# Designing a nanobody against a DUF2158 domain-containing protein

The target was a DUF2158 domain-containing protein from Pseudomonadota.

Target sequence: MDLKPGDIVMLKSGGQAMTVAEAGEDSAVCLWMGEEGDLFRETLPLAVLDSIAVEVDDEDDNDDLDEDEQTKVA

Starting nanobody, numbered sequentially along the chain: QVQLVESGGGLVQTGDSLRLSCAASGRINSNFMMGWFRQAPGKERELVAAIRLATRTRYYADFAKGRFTISRDNAKNMLYLRMSSLKPEDTAVYYCAAVEGRQDSLGAAQYDYWGQGTQVTVSS

In silico complex, binder last:
């Protein structure tokens, strides 16, 4: 697993998406928002993390039956 | 109260494509996450893909990257999972799930609403 700042991970046991702030050899500093909007930060072993792929959409009017590639909006 | 009903599962061959559908009813708003989870025999439910409804940000487990696409039809209140290049290890019961909250929940334990599941079997 080759992590860099900005990557998204989750615990192998589950939970919310976490953002990598800093990646080390055996651990990563992970950030996430609590239900109350507070920010949490923990250093976690890479062995307990799964890498998560993220696709960020803008506000499409309709994404069903769209072409495979998204058209950018201004 | 939210109700979820999956459909579209079946027996397919390695390399095939399949689209799962999830019909949602009840009160779902933009403060929801919806997702697909799967469970193979003897294993725990694992994330396949999830979407934050407000932003349409889509999250994929590593095994799904490049092969599976989650999508949402707001007008019909439908959630889809398009699966391609299917492999025998994709054999599982696939579940549609939903949860209201601020966190981008990716773990099965975070989800409150579940469908009954639809079986996908991929033969070699």
């Amino acid at each position: 697993m080759d992590l860099k700042p900005g990557d998204i991970v989750m615990l192998k046991s589950g939970g919310q998406a976490m953002t990598v702030a800093e990646a080390g050899e055996d651990s990563a500093v992970c950030l996430w928002m609590g239900e109350e909007g507070d920010l949490f930060r923990e250093t976690l072993p890479l062995a307990v993390l799964d890498s998560i792929a993220v696709e960020v959409d803008d506000e499409d009017d309709n994404d069903d039956l769209d072409e495979d590639e998204q058209t950018k909006v201004a | 109260q939210v109700q979820l009903v999956e459909s579209g599962g079946g027996l397919v061959q390695t390399g095939d494509s399949l689209r799962l559908s999830c019909a949602a009813s009840g009160r779902i708003n933009s403060n929801f996450m919806m997702g697909w989870f799967r469970q193979a025999p003897g294993k725990e439910r694992e994330l396949v893909a999830a979407i934050r409804l407000a932003t349409r940000t889509r999250y994929y487990a590593d095994f799904a990257k490049g092969r599976f696409t989650i999508s949402r039809d707001n007008a019909k209140n439908m959630l889809y999972l398009r699966m391609s290049s299917l492999k025998p290890e994709d054999t599982a019961v696939y579940y549609c799930a939903a949860v209201e909250g601020r966190q981008d929940s990716l773990g099965a334990a975070q989800y409150d609403y579940w469908g009954q599941g639809t079986q996908v079997t991929v033969s070699s």

All structures and outcomes described here came from computational prediction, and none was measured in an experiment.

## The CDR3 backbone and the CDR2 edge

With p.Leu106His and p.Gly107Gln, the first variant was predicted to rank far below the starting design. In CDR3, Leu106 had rested against target Met10, Gln16, Ala17 and Ile52, and both it and Gly107 had made backbone hydrogen bonds to target Gly15. The variant had no reliable pose. A polar ring may have suited this largely nonpolar patch poorly, or a side chain at 107 may have crowded the backbone.

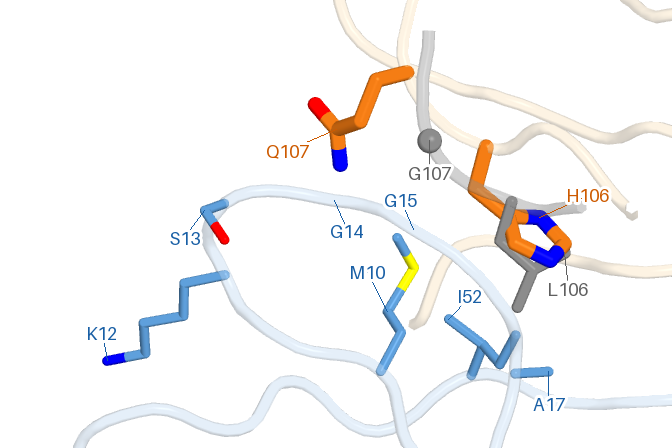
Binder p.Leu106His and p.Gly107Gln near target Met10, Gly15, Ala17 and Ile52, with old side chains gray, new ones orange and target residues blue. The close-ups each come from a single predicted structure, whose polar contacts are dashed; only those that persist from model to model count as bonds in the text.

When p.Arg58Leu and p.Arg102Pro were introduced, the predicted verdict was essentially no change, and the starting design stayed. In CDR2, Leu58 kept the backbone hydrogen bond to target Glu55 and traded a salt bridge with target Asp57 for packing against both residues. Binder Arg56 gained a backbone bond to Asp57, perhaps in compensation. Pro102 still touched target Glu35 but lost the hydrogen bond to it.

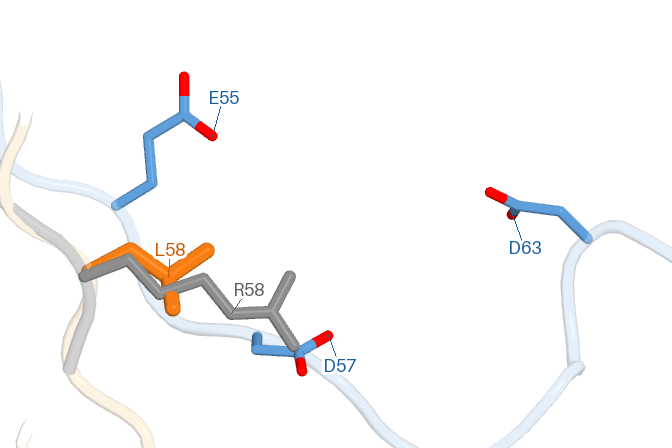
Binder p.Arg58Leu beside target Glu55 and Asp57.

Where p.Arg58Leu and p.Tyr59Phe were made, modelled affinity climbed, giving a new running best. Leu58 behaved as before. Phe59 kept the tyrosine's contacts with target Ala17, Ile52 and Val54 but left Ile8. The pose shifted, and binder Arg56 gained a backbone bond to target Asp57 and a salt bridge to target Glu59. Dropping a hydroxyl beside nonpolar residues plausibly helped, although Pro102 could have masked a benefit of Leu58 in the previous variant.

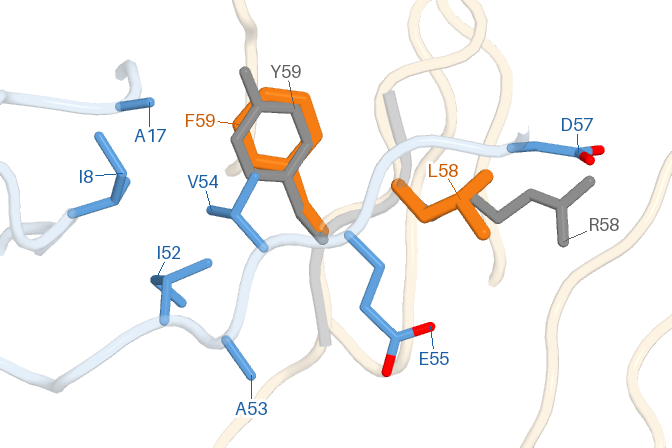
Binder p.Tyr59Phe and p.Arg58Leu with target Ala17, Ile52, Val54, Glu55 and Asp57.

The pair p.Thr57Leu and p.Asp104Ala was predicted to disfavor complex formation strongly. Binder Thr57 had only grazed target Val54 and Glu55, whereas Leu57 packed against Val54, and Leu58 added contact with target Val56. Ala104 retained the backbone hydrogen bond to target Ala17. These contacts did not explain the loss.

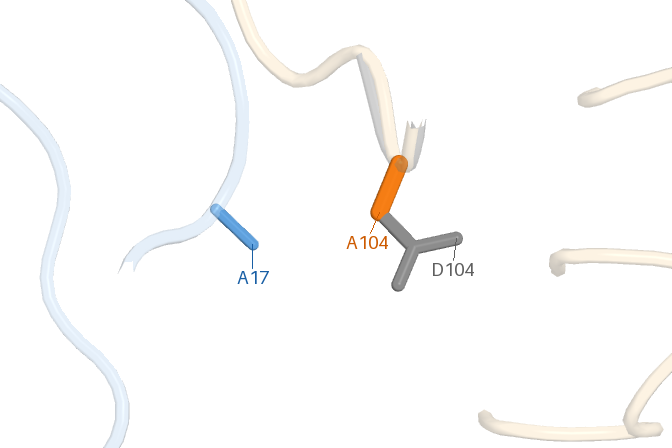
Binder p.Asp104Ala beside target Ala17.

## The surfaces around target Ile52, Glu35 and Gly15

With p.Phe59Leu and p.Gln103Lys, the binder was predicted to rank far below the running best. Phe59 had covered target Ala17, Ile52 and Val54, while Gln103 had lain against target Gln16, Gly34 and Glu35 and hydrogen-bonded to the Met33 backbone. No dependable pose emerged. Leucine may have covered too little surface, and any attraction between lysine and Glu35 was not enough to rescue the pair.

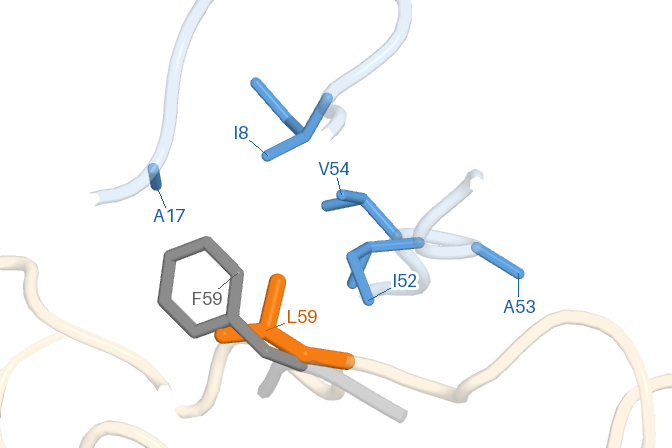
Binder p.Phe59Leu near target Ala17, Ile52 and Val54.

When p.Gln103Leu and p.Ser105Tyr were introduced, the computed verdict was improvement, and this variant became the running best. Leu103 gave up the hydrogen bond to target Met33 and packed against that residue, along with Gln16 and Glu35. Ser105 had scarcely reached target Gly15 and Gln16, but Tyr105 both leaned on Glu35 and hydrogen-bonded to it. Binder Phe59 lost contact with target Ala17. Nonpolar packing at 103 and a longer reach at 105 could each have contributed.

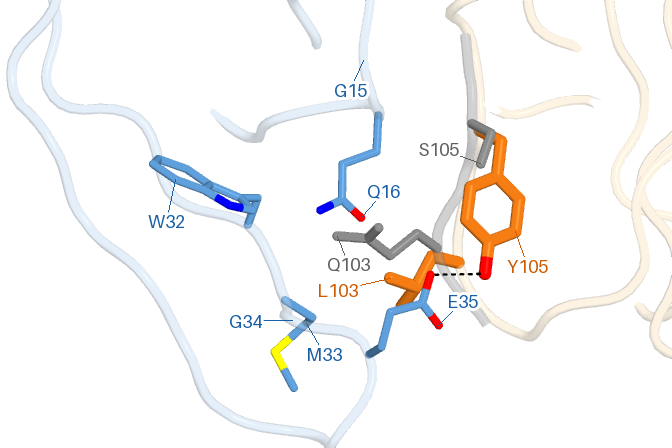
Binder p.Gln103Leu and p.Ser105Tyr with target Gly15, Gln16, Met33 and Glu35.

Where p.Gly107Tyr and p.Gln110Thr were made, predicted affinity fell steeply. Both original residues had met target Gly15, Gly107 through a backbone hydrogen bond and Gln110 through packing, and the variant could not be placed with confidence. Glycine allows close approaches and backbone angles that other residues resist, which may explain why both replacements so far had accompanied large losses.

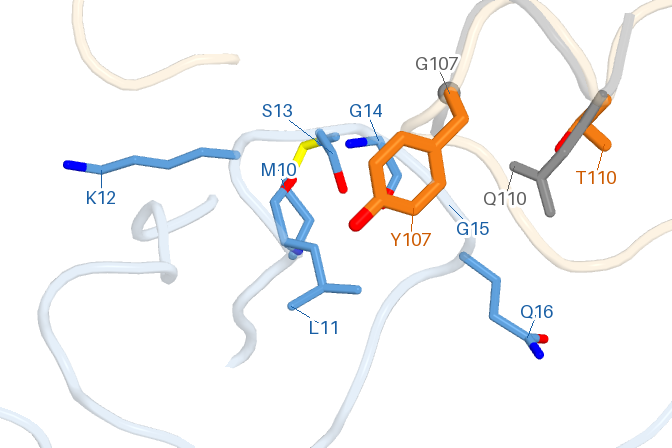
Binder p.Gly107Tyr and p.Gln110Thr, laid onto the earlier design's pose, near target Gly14, Gly15 and Gln16.

Together, p.Phe59Leu and p.Leu103Asn were expected to disfavor complex formation strongly. Leu59 still touched target Ile52 but no longer reached Val54. Asn103 kept contact with target Gln16 and replaced packing on Met33 and Glu35 with hydrogen bonds to the Met33 backbone and to Glu35. Such bonds compete with water, so they may have been a poor exchange for nonpolar contact.

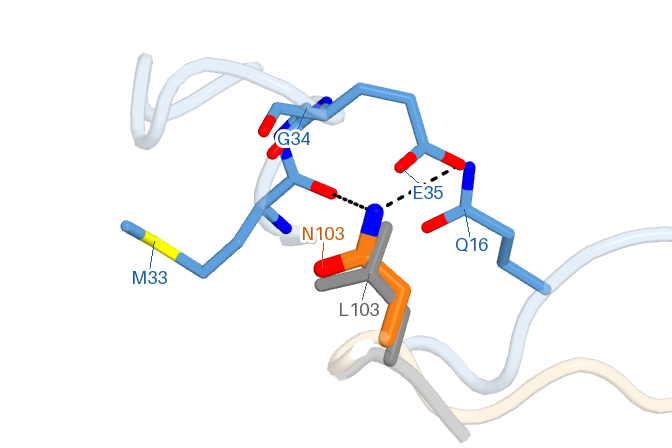
Binder p.Leu103Asn with target Gln16, Met33 and Glu35.

## CDR3 along target Gly15, Gln16 and Ala17

With p.Asp104Gly and p.Leu106Tyr, the binder was predicted to rank far below the running best. Asp104 had made a backbone bond to target Ala17, and Leu106 had occupied the patch around target Met10 and Ile52. The model found no convincing pose. Glycine could have loosened the loop, and tyrosine may have been the wrong shape for leucine's site.

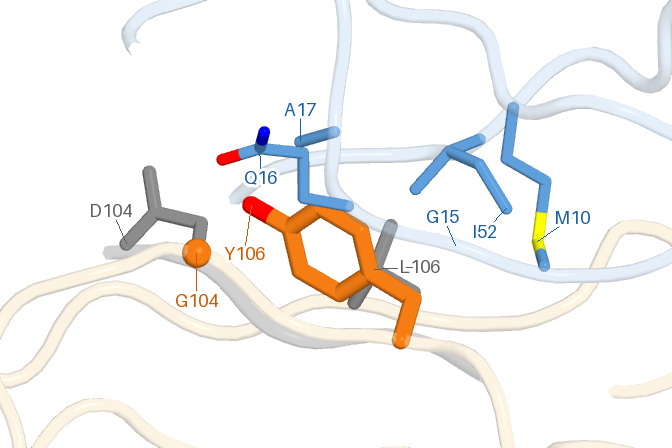
Binder p.Leu106Tyr and p.Asp104Gly, laid onto the earlier design's pose, near target Met10, Ala17 and Ile52.

When p.Leu58Ala and p.Leu103Asn were introduced, the predicted verdict was impairment. Ala58 kept the backbone bond to target Glu55 but lost the packing against Glu55 and Asp57. Asn103 hydrogen-bonded to target Gln16 and Glu35 and no longer packed on Met33. The loss was smaller than when Asn103 was paired with Leu59, suggesting that the ring at 59 mattered more than the side chain at 58.

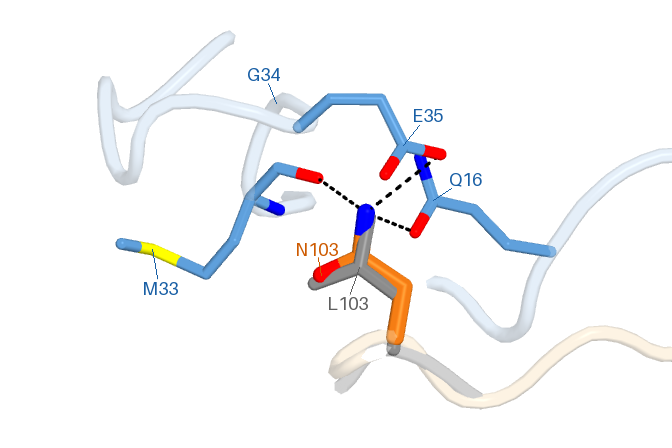
Binder p.Leu103Asn near target Gln16, Met33, Gly34 and Glu35.

Where p.Val99Phe and p.Asp104Asn were made, modelled affinity climbed, and both were carried into the new running best. Neither valine nor phenylalanine at 99 touched the target consistently, and Asn104 kept the backbone bond to target Ala17. Binder Tyr105 now packed on target Gly15 and Gln16 instead of Glu35, while keeping its hydrogen bond to Glu35, and binder Gln110 left Gly15.

Phe99 may have reshaped the loop indirectly. Removing a negative charge near an acidic target could also have helped, but that could not be the whole story, since the variants with Ala104 and Gly104 had removed it too.

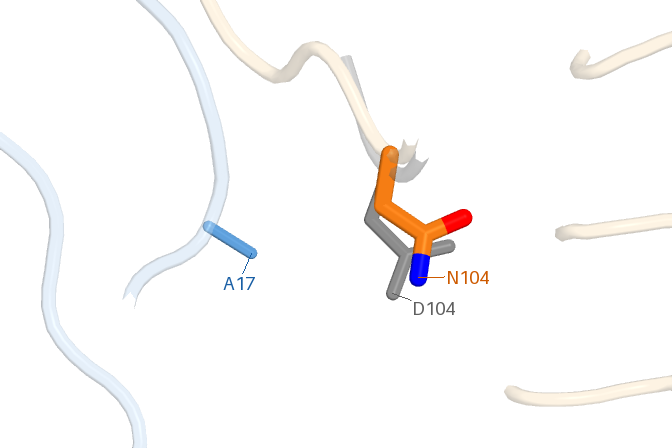
Binder p.Asp104Asn beside target Ala17.

The combination of p.Leu106Asp and p.Gly107Gln was predicted to disfavor complex formation strongly. No reliable pose remained to show the former packing on target Met10, Ala17 and Ile52 or the two backbone bonds to Gly15. Placing a carboxylate against nonpolar residues is generally costly because it must shed water, and the glycine at 107 was again missing.

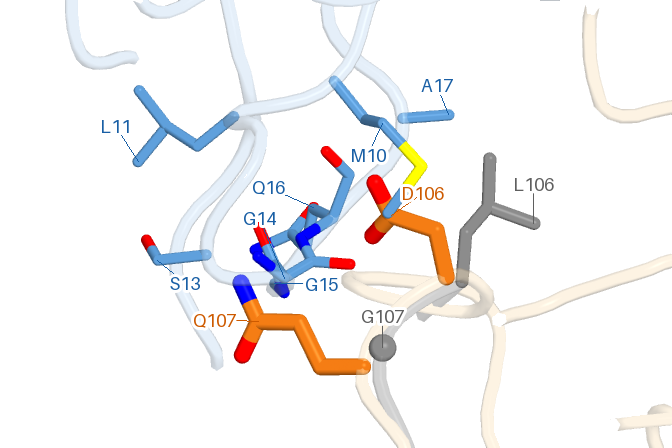
Binder p.Leu106Asp and p.Gly107Gln, laid onto the earlier design's pose, near target Met10, Gly15 and Ala17.

## Side chains across CDR2 and CDR3

With p.Ile51Arg and p.Leu106Ile, the binder was predicted to rank far below the running best. Binder Ile51 had made no steady target contact, whereas Arg51 formed a salt bridge with target Asp57, and binder Arg56 added packing on target Val56. Ile106 kept all of leucine's partners. The contacts therefore offered no explanation. Position 51 usually points into a nanobody's core, where arginine could be disruptive, and isoleucine's branching might also have strained CDR3.

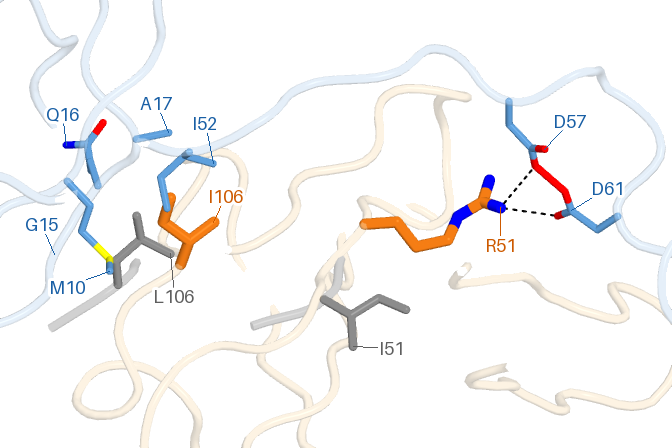
Binder p.Leu106Ile and p.Ile51Arg with target Met10, Ala17, Ile52 and Asp57.

When p.Leu103Ile and p.Asn104Gln were introduced, the computed verdict was impairment. Ile103 packed against target Gln16 and Glu35 but missed Met33, while Gln104 preserved the backbone bond to target Ala17. Binder Asn74 gained a hydrogen bond to target Asp61. Isoleucine branches closer to the backbone than leucine, so it may have fitted this surface less well, although Gln104 could have shared the blame.

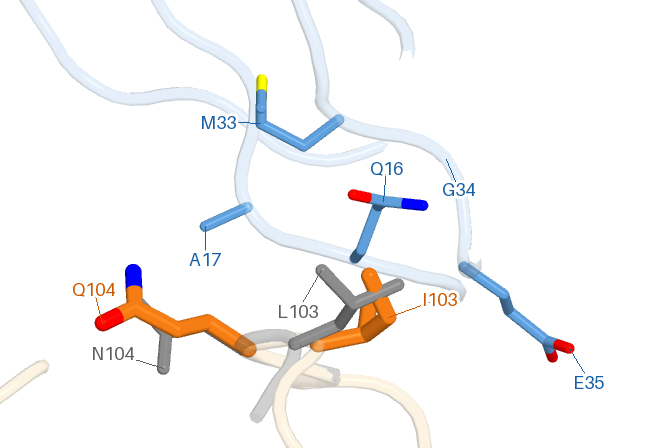
Binder p.Leu103Ile and p.Asn104Gln with target Gln16, Ala17, Met33 and Glu35.

Where p.Arg56Tyr and p.Tyr105Arg were made, predicted affinity dropped sharply. Arg56 had packed against target Asp57 and hydrogen-bonded to its backbone, and Tyr105 had spanned target Gly15, Gln16 and Glu35. The variant yielded no trustworthy pose. It had probably lost a useful positive charge beside the target's acidic stretch, a useful flat ring at 105, or both.

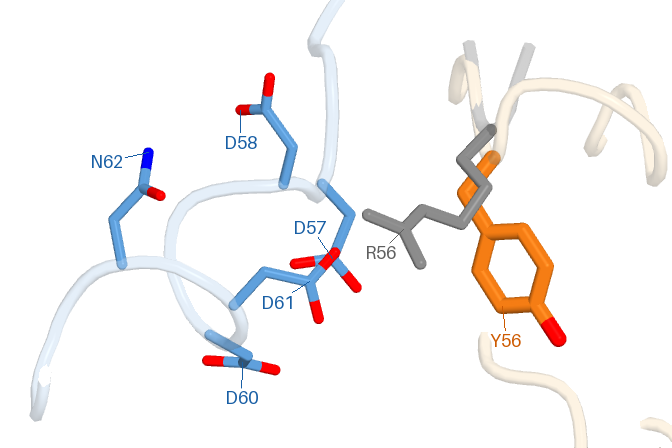
Binder p.Arg56Tyr near target Asp57, Asp58, Asp60 and Asp61.

Together, p.Phe59Met and p.Leu106Met were expected to disfavor complex formation strongly. Like leucine before it, Met59 touched target Ile52 but missed Val54. Met106 retained leucine's contacts, and binder Arg56 lost one hydrogen bond to the backbone of target Asp57. Both replacements were nonpolar, which suggested that shape and rigidity also counted at one or both sites.

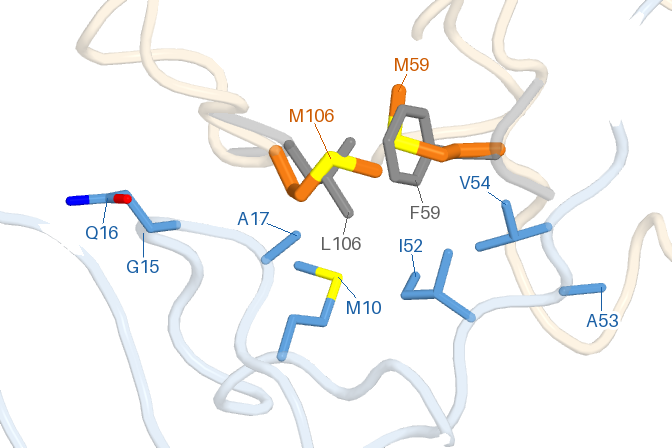
Binder p.Leu106Met and p.Phe59Met with target Met10, Ala17, Ile52 and Val54.

With p.Thr57Ser and p.Leu106Lys, the binder was predicted to rank far below the running best, and its pose was uncertain. Thr57 had only brushed target Val54 and Glu55, making the charge introduced among target Met10, Ala17 and Ile52 the more obvious suspect. Still, the earlier substitution at binder position 57 had also accompanied a large loss, so threonine may have supported the loop.

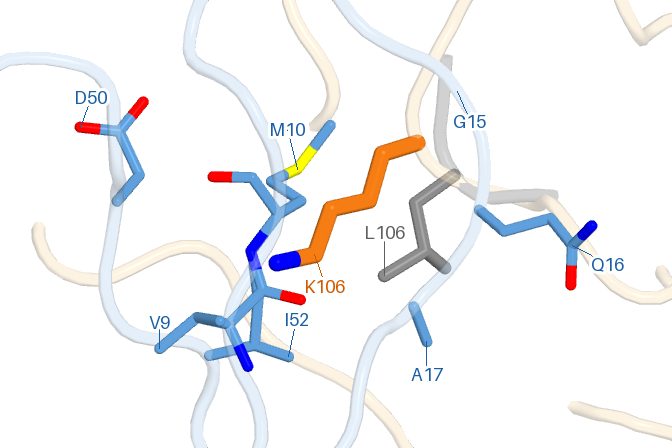
Binder p.Leu106Lys, laid onto the earlier design's pose, near target Met10, Ala17 and Ile52.

When p.Ile51Leu and p.Leu103Phe were introduced, the predicted verdict was severe impairment. Leu51, like isoleucine, had no lasting target contact. Phe103 kept leucine's contacts with target Gln16, Met33 and Glu35 and added Gly34, so lost contacts could not account for the result. The ring may have fitted awkwardly, or changing position 51 may have disturbed the binder's own packing.

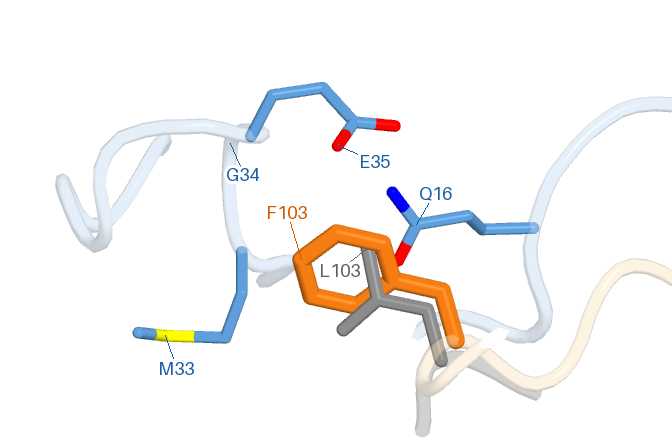
Binder p.Leu103Phe with target Gln16, Met33, Gly34 and Glu35.

## The whole interface

The best design overall carried p.Arg58Leu, p.Tyr59Phe, p.Val99Phe, p.Gln103Leu, p.Asp104Asn and p.Ser105Tyr. It was predicted to bind far better than the starting design, and its interface was modelled with confidence.

Final sequence: QVQLVESGGGLVQTGDSLRLSCAASGRINSNFMMGWFRQAPGKERELVAAIRLATRTLFYADFAKGRFTISRDNAKNMLYLRMSSLKPEDTAVYYCAAFEGRLNYLGAAQYDYWGQGTQVTVSS

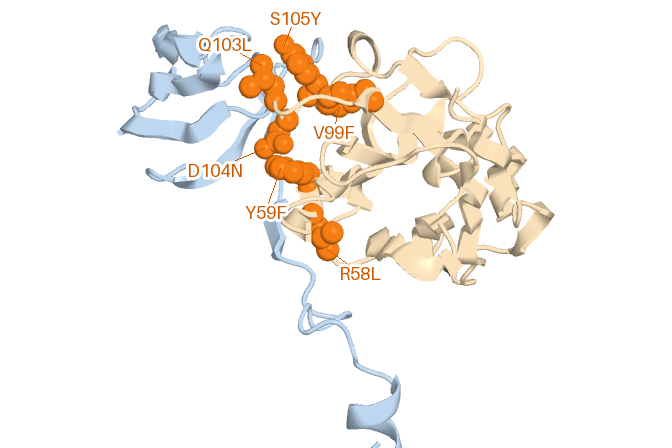
The final complex, with the target pale blue, the binder pale orange and side chains that differ from the start shown as orange spheres.

The predictions favored a binder that paired its backbone with two parts of the target. Binder Arg56, Leu58 and framework Tyr60 bonded to target Asp57, Glu55 and Ala53, respectively, with framework Lys65 also resting on Ala53. In CDR3, Asn104 bonded to target Ala17, and Leu106 and Gly107 to target Gly15.

Around those bonds, the predictions favored nonpolar side chains of particular shapes: phenylalanine at 59 over target Ile52 and Val54, leucine at 106 against target Met10, Ala17 and Ile52, and leucine at 103 reaching target Met33. The preferred design also had leucine at 58, arginine at 56 beside the acidic stretch, neutral asparagine at 104, phenylalanine at 99, and a tyrosine at 105 that both packed and hydrogen-bonded to target Glu35.

The predictions argued against replacing Leu106, even conservatively, adding a side chain at 107, removing the ring at 59, or making 103 polar, aromatic or β-branched. They also favored leaving binder Ile51 and Thr57 alone despite their minimal target contact. Because every variant carried two substitutions, these preferences were inferences, firmest where the same pattern recurred with different partners.